# Mutating a minibinder against a putative tRNA methyltransferase

The target was a putative tRNA (cytidine(34)-2'-O)-methyltransferase from unclassified Elusimicrobiota, possibly one domain of it: MLKVALIRPEIPGNTGNVGRTCSAVGAELHLIGPLGFELSESRLRRAGLDYWKRLSPRVYESLDRFLAVLPEDAPLLAFSSEGEKTHWEASYREDSWLVFGGESGGLPAELRARWRDRLYRVPMVADTRSLNLSAAAAVVIYEAQRVLGGSSRRDNGPARS

The starting binder was a 63-residue miniprotein: GLEESKRELFRLVREFERVFQAGEEGLGEEEFDRQYARVARKYTAFARRYEAMMARERARRAQ

The two are predicted to dock like this:
Amino acid sequence: MLKVALIRPEIPGNTGNVGRTCSAVGAELHLIGPLGFELSESRLRRAGLDYWKRLSPRVYESLDRFLAVLPEDAPLLAFSSEGEKTHWEASYREDSWLVFGGESGGLPAELRARWRDRLYRVPMVADTRSLNLSAAAAVVIYEAQRVLGGSSRRDNGPARS
Amino acid sequence: GLEESKRELFRLVREFERVFQAGEEGLGEEEFDRQYARVARKYTAFARRYEAMMARERARRAQ
């Protein structure tokens, strides 16, 4: 099961929209604090309280708490505008962590350095300032689903090609 | 080629943004689900075409 992690998300509407995508594909949502909003915020559940309750996001008080439970060999992919490789080049696995930063600062610099060999970006065109977190996450999550859920025996699978 | 793929990807990112914004502005749940699903299908179709292109590129690099 894919695991989507948002590190220090700030805008409740974006987190709610990421949650909607997670619910649609059956991914887990993990929220690493401090958050920029209260978990009671109605904008998190604007699309329905029932889906949010079933999603049951896991909340970590801090980055250190999250890193303490993260296995050393976890199949982890991190996403940042500073990634040299595109999200298309990532090796998605069924149990992958897909990690995103918050809206203002993205991934902390320490994590970008720690995970530099697994750091990817969604490509942008020249006149783009930045990508909305929820839209970037949706693109990445659906790319992972394309690779894993609908095409495990497709021409670009693990078979040599 | 690759630059066209980046432009198409960006258009899909913008489509997701518009659907999410409409949801925040009060678009009904049923209509939101339809628009969301349509964009998700468009991404999936695009991603298959991109993967085919990358498979050809990978084979060419093996020379």
């Amino acid at each position: 099961m894919l695991k989507v992690a948002l590190i220090r998300p700030e805008i409740p509407g974006n987190t709610g929209n990421v949650g909607r995508t997670c619910s649609a594909v059956g991914a887990e949502l993990h929220l690493i604090g401090p958050l920029g909003f209260e978990l009671s915020e109605s904008r998190l559940r604007r699309a329905g309280l029932d889906y949010w309750k079933r999603l049951s996001p896991r909340v970590y008080e801090s980055l250190d708490r999250f890193l303490a439970v993260l296995p050393e060999d976890a199949p982890l992919l991190a996403f940042s505008s500073e990634g040299e490789k595109t999200h298309w080049e990532a090796s998605y696995r069924e149990d992958s962590w897909l990690v995103f930063g918050g809206e203002s600062g993205g991934l902390p610099a320490e994590l970008r350095a720690r995970w530099r060999d697994r750091l990817y970006r969604v490509p942008m065109v020249a006149d783009t300032r930045s990508l909305n977190l929820s839209a970037a996450a949706a693109v990445v999550i659906y790319e992972a689903q394309r690779v894993l859920g609908g095409s495990s025996r497709r021409d670009n699978g693990p078979a040599r090609s | 080629g690759l630059e066209e793929s980046k432009r198409e990807l960006f258009r899909l990112v913008r489509e997701f943004e518009r659907v999410f914004q409409a949801g925040e502005e009060g678009l009904g749940e049923e209509e939101f689900d339809r628009q969301y699903a349509r964009v998700a299908r468009k991404y999936t179709a695009f991603a298959r075409r991109y993967e085919a292109m990358m498979a050809r590129e990978r084979a060419r690099r093996a020379q």

The site combined several target helices with a loop running from Val122 to Asn132. The binder's first helix lay along that loop and across a nonpolar patch formed by the target's Ala135, Ala138 and Val139. Its second helix faced the target's Arg20, Thr21, Trp88, Tyr142 and Arg146.

Every structure and outcome here came from computational prediction, and none was checked by experiment. Each trial mutated the incumbent, meaning the best binder up to that point, and was judged against it.

Trial 1. E17L with E51N rendered the binder far less potent in the prediction. In the first helix, Glu17 had hydrogen-bonded to the backbone of the target's Asn132, which leucine could not do. In the second, Glu51 had formed a salt bridge with the target's Arg146, which neutral asparagine only grazed. The pose shifted, and contacts with the target's Pro123, Val125 and Leu131 were lost. Either mutation, or both, could have been responsible.

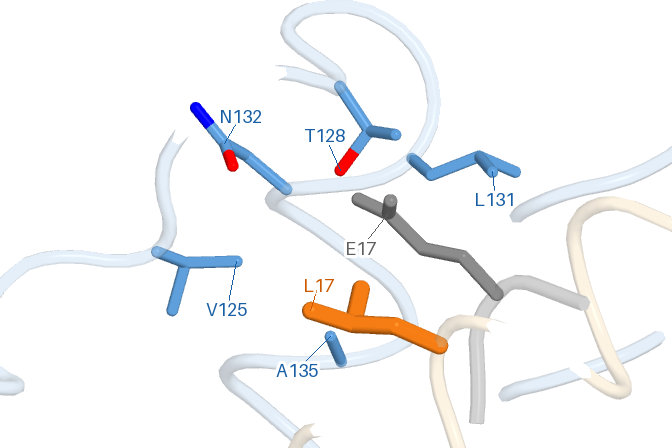
E17L is shown near the target's Leu131, Asn132 and Ala135, with the old side chain in gray, the new one in orange and target residues in blue. These views use one predicted model apiece and draw its polar contacts as dashes; the description keeps to bonds found in a majority of the models.

Trial 2. The binder was changed by E17S alone, with essentially no net effect on predicted binding. Serine gave up the hydrogen bond and scarcely reached the target's Asn132 and Ala135, while the binder's Glu24 gained contact with the target's Gly13. That bond therefore seemed dispensable, pointing to the leucine or to E51N as the trouble in trial 1.

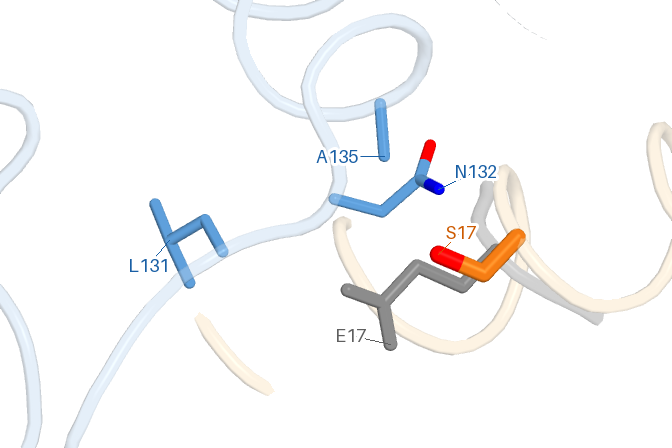
E17S is shown with the target's Leu131, Asn132 and Ala135.

Trial 3. Versus the incumbent, F10D with A47G was predicted to bind better. Phe10 had rested against Val125, Thr128 and Leu131 in the target's loop, whereas aspartate only brushed Met124 and Val125. In the second helix, glycine gave up most of Ala47's contact with the target's Arg146. Reduced contact did not explain the gain, and neither mutation could be credited alone. Both were carried forward.

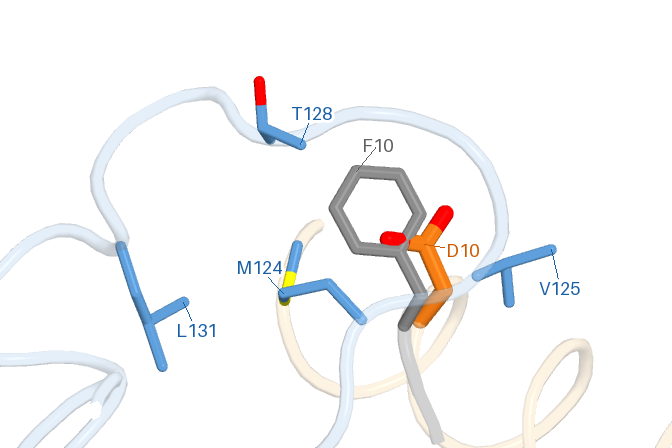
F10D is shown with the target's Met124, Val125, Thr128 and Leu131.

Trial 4. The variant carrying L9V and G23F, both in the first helix, was expected to associate less readily than the incumbent. Leu9 had reached the target's His87, Trp88, Val122, Pro123 and Val139, and the shorter valine lost Val122 and Val139. Phe23 added contact with the target's Arg46 and Ala47, but the binder's Lys6 came near the like-charged target Arg121. An underfilled nonpolar pocket was a plausible cause, though L9V was not tested alone.

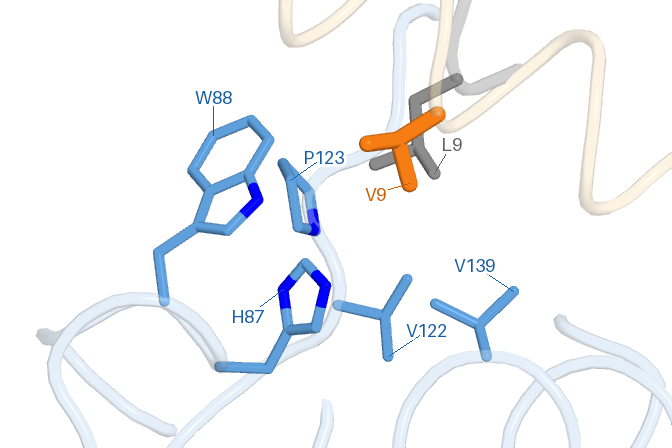
L9V is shown with the target's His87, Trp88, Val122, Pro123 and Val139.

Trial 5. F16Y with F20H left the binder far less potent in the model, and no reliable pose emerged. Phe16 had covered the target's Ala135, Ala138 and Val139, and Phe20, a helical turn away, had met Asn17, Ser134 and Ala138. Both replacements brought polar groups to this largely nonpolar surface, where burying them without partners would probably be costly.

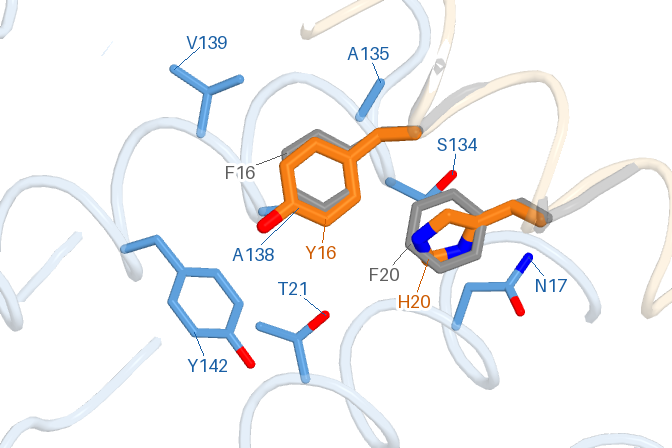
F16Y and F20H, laid onto the earlier pose, are shown with the target's Asn17, Ser134, Ala135, Ala138 and Val139.

Trial 6. The binder received V13F and E24R in its first helix, and severe impairment of predicted binding followed. Val13 had touched the target's Leu131, while Glu24 had hydrogen-bonded to the target's Asn17 and lain against Arg46. The variant could not be placed with confidence. Phenylalanine might have been too bulky, or the new arginine might have been repelled by Arg46.

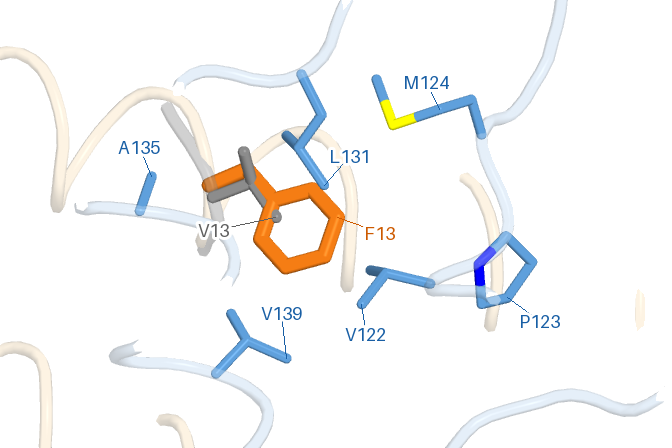
V13F, laid onto the earlier pose, is shown with the target's Val122, Leu131, Ala135 and Val139.

Trial 7. Compared with the incumbent, K6L with R48D was predicted to bind far worse. Lys6, early in the first helix, had lain along the target's Pro123 and Val125. Arg48, in the second, had made only glancing contact with the target's Arg146. Without a trustworthy pose the new contacts were unknown, although position 6 had more to lose.

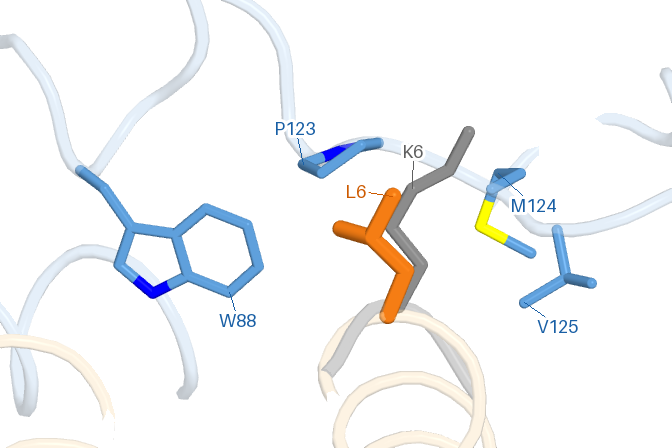
K6L, laid onto the earlier pose, is shown with the target's Trp88, Pro123, Met124 and Val125.

Trial 8. With K6L alone, the binder was expected to associate far less readily, and its pose was again unresolved. This mutation was therefore enough for a loss like that of trial 7. Leucine might look suited to the target's Pro123 and Val125, but lysine offers a long, flexible nonpolar stem with a charged tip, a combination this loop seemed to prefer.

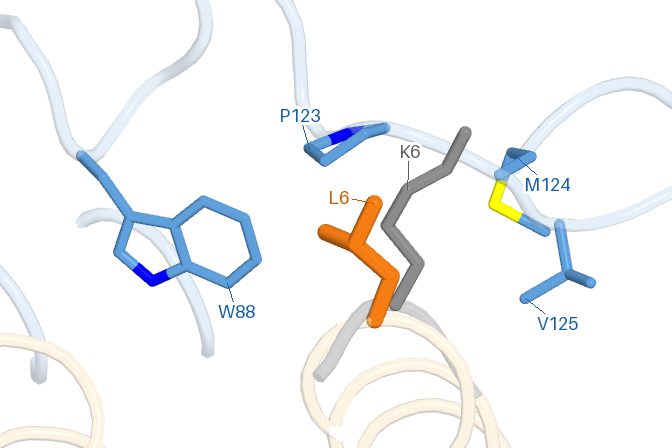
The single mutation K6L, laid onto the earlier pose, is shown beside the target's Trp88 and Pro123 to Val125.

Trial 9. K6E with F16E made the binder far less potent by prediction, with no dependable pose. The first reversed the charge beside the target's Pro123 and Val125. The second replaced the ring covering the target's Ala135, Ala138 and Val139 with a carboxylate, which is expensive to remove from water. Either could have accounted for the loss.

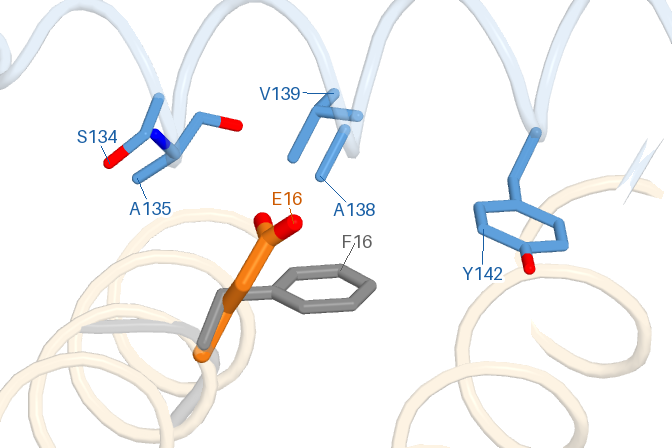
F16E, laid onto the earlier pose, is shown with the target's Ala135, Ala138, Val139 and Tyr142.

Trial 10. The binder was altered by E51V, and the computed consequence was weaker binding. Glu51's salt bridge with the target's Arg146 disappeared, and the short, uncharged valine hardly reached that residue. As a single mutation, this was good evidence that the charge pair helped, and it suggested that E51N had contributed in trial 1.

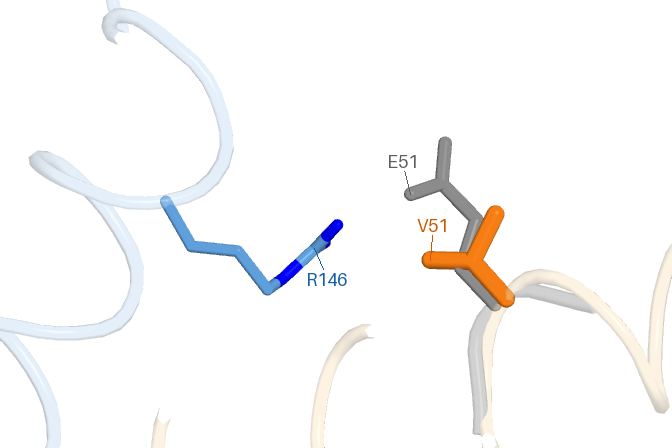
E51V is shown with the target's Arg146.

Trial 11. Against the incumbent, Y36H was modelled to bind better. In the second helix, Tyr36 had contacted the target's Thr21 and Tyr142, but in the incumbent it hydrogen-bonded only to Thr21. Histidine kept those contacts and bonded to Tyr142 as well. Its smaller ring, with nitrogens able to donate or accept, apparently fitted these hydroxyls better. Although the binder's Leu9 lost contact with the target's Val122, Y36H joined the incumbent.

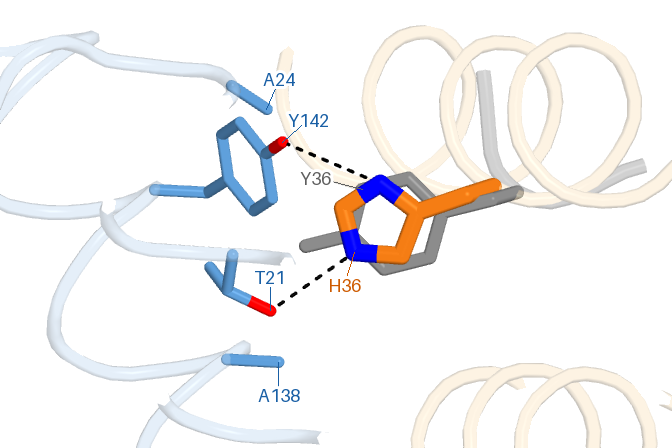
Y36H is shown with the target's Thr21, Ala24, Ala138 and Tyr142.

Trial 12. The D10R variant was expected to associate about as readily as the incumbent. Asp10 had settled against the target's Val125, whereas arginine met Met124 and Thr128. That opposite charges fared alike suggested that position 10 did not depend on a particular charge pair. Aspartate was kept.

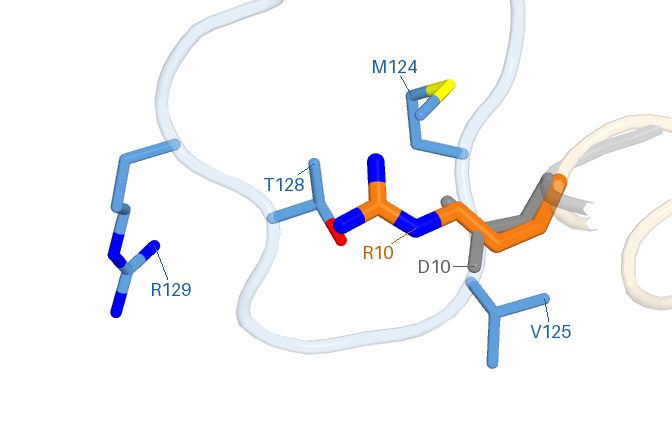
D10R is shown with the target's Met124, Val125, Thr128 and Arg129.

Trial 13. V13L with F46L rendered the binder more potent in the prediction. Val13 had reached only the target's Leu131, while leucine extended to Ala135 and Val139 too. In the second helix, Leu46 preserved Phe46's contact with the target's Trp88. The binder's Ser5 also met Trp88, and Lys6 gained contact with the target's Val125 and a hydrogen bond to the Met124 backbone. Fuller packing at position 13 was a reasonable explanation, but the mutations were not separated. Both were carried forward.

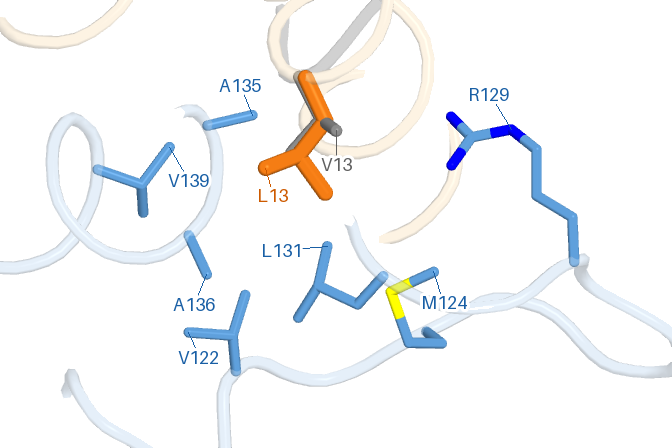
V13L is shown with the target's Leu131, Ala135, Val139 and their neighbors.

Trial 14. The binder was changed by R48K, with no appreciable effect on predicted binding. Both side chains were positive and only skimmed the target's Arg146, as befitted a position at the edge of the interface. The incumbent stood.

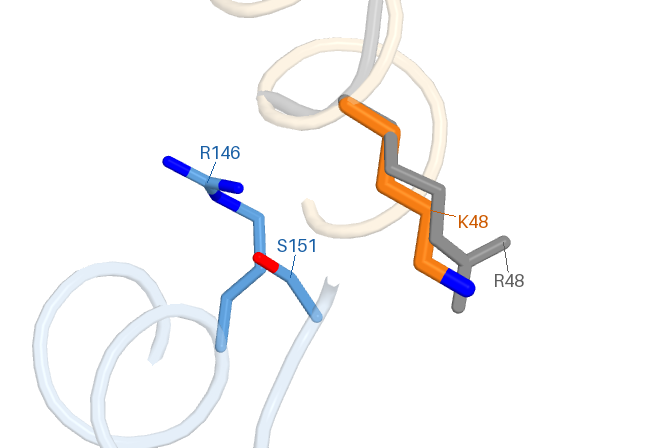
R48K is shown with the target's Arg146 and Ser151.

Trial 15. Versus the incumbent, R14E with R48S was predicted to bind about equally well. Arg14, in the first helix, had lain against the like-charged target Arg129. Glutamate removed that repulsion but made little contact and no salt bridge, perhaps explaining the lack of gain. Ser48 remained marginal to the target's Arg146. Neither mutation was kept.

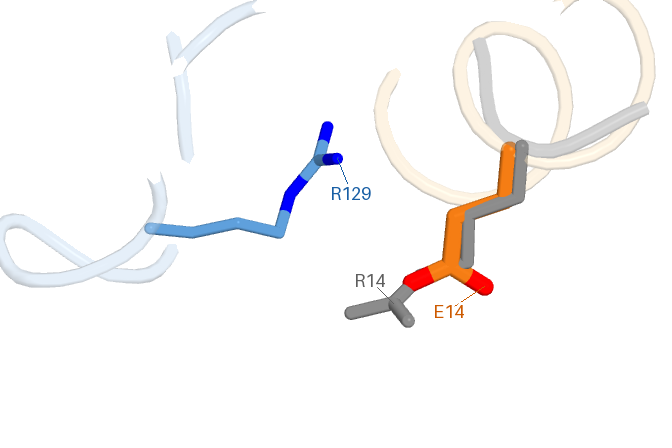
R14E is shown with the target's Arg129.

Trial 16. The variant with E29Y and A40Y, both in the second helix, was expected to associate far less readily. Glu29 had scarcely met the target, whereas tyrosine contacted its Arg46 and Ala47 and hydrogen-bonded to the Arg46 backbone. Tyr40, like alanine before it, sat against the target's Tyr142. Elsewhere, the binder's Lys6 lost the target's Met124 and Val125, and its Leu46 lost Trp88. The added bulk may have levered the binder away from those contacts.

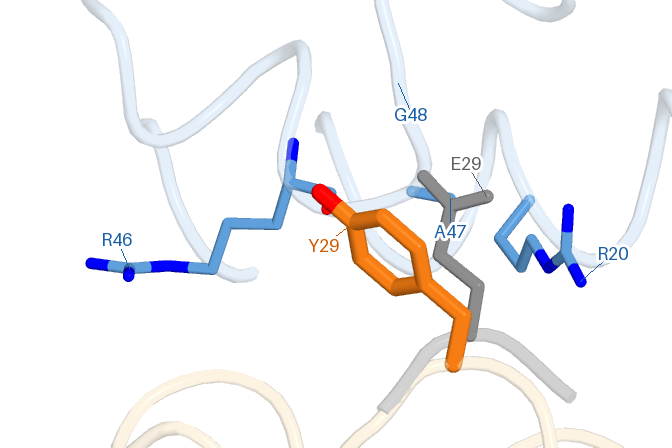
E29Y is shown with the target's Arg20, Arg46, Ala47 and Gly48.

Trial 17. H36L with E51L made the binder less potent in the model. Leu36 could not maintain histidine's hydrogen bonds to the target's Thr21 and Tyr142, and Leu51 could not form the salt bridge to the target's Arg146. The binder's Asp33 also lost its salt bridge with the target's Arg20. The result agreed with trials 10 and 11, without revealing each mutation's share.

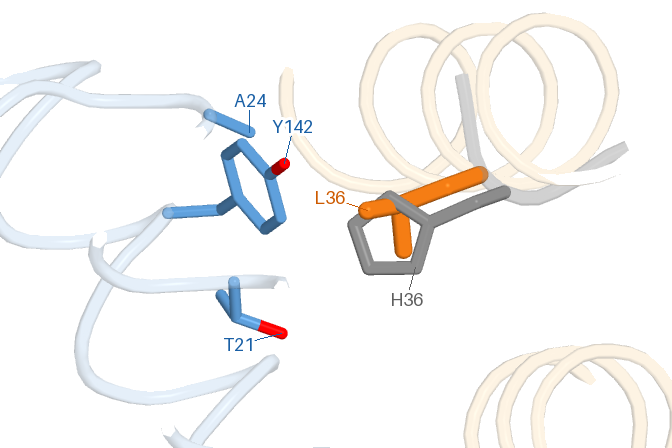
H36L is shown with the target's Thr21, Ala24 and Tyr142.

Trial 18. The binder received L2I and E24R, and predicted binding was roughly unchanged. Near the N-terminus, Leu2 had only brushed the target's Trp88, and isoleucine made no lasting contact. Arg24 traded glutamate's bonds with the target's Asn17 and Arg46 for contact with Gly13 and a hydrogen bond to Asn14. The binder's Ser5 and Lys6 lost the contacts gained in trial 13, and neither mutation was kept. Tolerance of E24R here made V13F the likelier problem in trial 6, although the background differed.

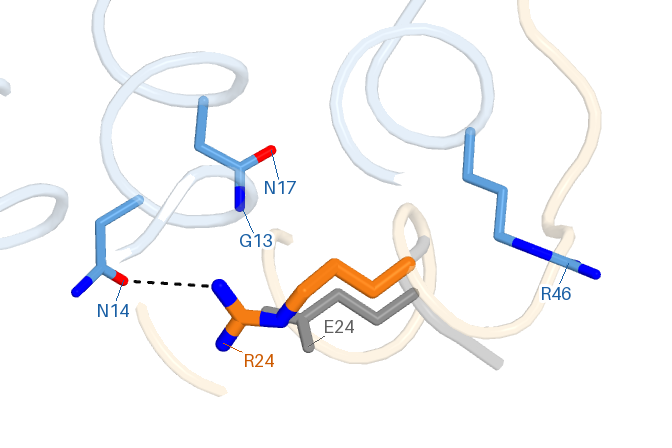
E24R is shown with the target's Gly13, Asn14, Asn17 and Arg46.

Trial 19. Compared with the incumbent, F20W was predicted to bind worse. Tryptophan kept contact with the target's Asn17 and Ser134 and hydrogen-bonded to Ser134, but lost Ala138. The hydrogen bonds from the binder's Glu24 to the target's Asn17, and from its His36 to Tyr142, also disappeared. The larger ring seemed to disturb more than its new bond repaid.

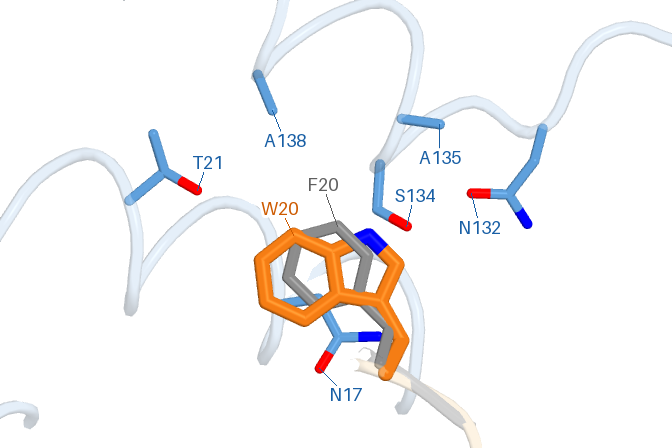
F20W is shown with the target's Asn17, Ser134, Ala138 and nearby residues.

The best design overall came from trial 13 and carried F10D, V13L, Y36H, F46L and A47G. It had a confidently modelled interface and was predicted to bind far better than the starting design.

Its sequence was: GLEESKRELDRLLREFERVFQAGEEGLGEEEFDRQHARVARKYTALGRRYEAMMARERARRAQ

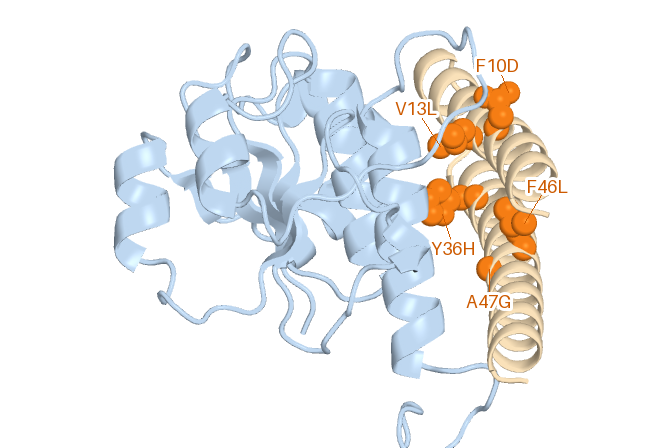
The final complex is shown with the target in pale blue, the binder in pale orange and side chains that differ from the start as orange spheres.

For this target, the predictions favored a well-fitted nonpolar stripe on the binder's first helix. Leu9 met the target's Trp88, Pro123 and Val139, Leu13 reached Leu131, Ala135 and Val139, and Phe16 and Phe20 covered the surface around Ala138. Much of this evidence came from paired mutations, but shrinking position 9, placing phenylalanine at 13 and adding polarity at 16 or 20 all accompanied losses. Tryptophan at 20 was unfavorable on its own.

Around that stripe, the predictions favored particular polar residues: lysine at 6 along the target's Pro123 to Val125, histidine at 36 between its Thr21 and Tyr142, and glutamate at 51 opposite its Arg146. Each had support from a single mutation. The binder's Asp33, paired with the target's Arg20, and its Tyr43, hydrogen-bonded to the target's His87, Trp88 and Glu143, also belonged to the final interface but were never varied.

Binder positions 2, 10, 14, 17, 24 and 48 tolerated at least some substitutions. The predictions argued mainly against making positions 6, 36 or 51 purely nonpolar, putting polar groups in the stripe, and adding bulky rings, as at 29 and 40, whose new contacts came at the expense of existing ones.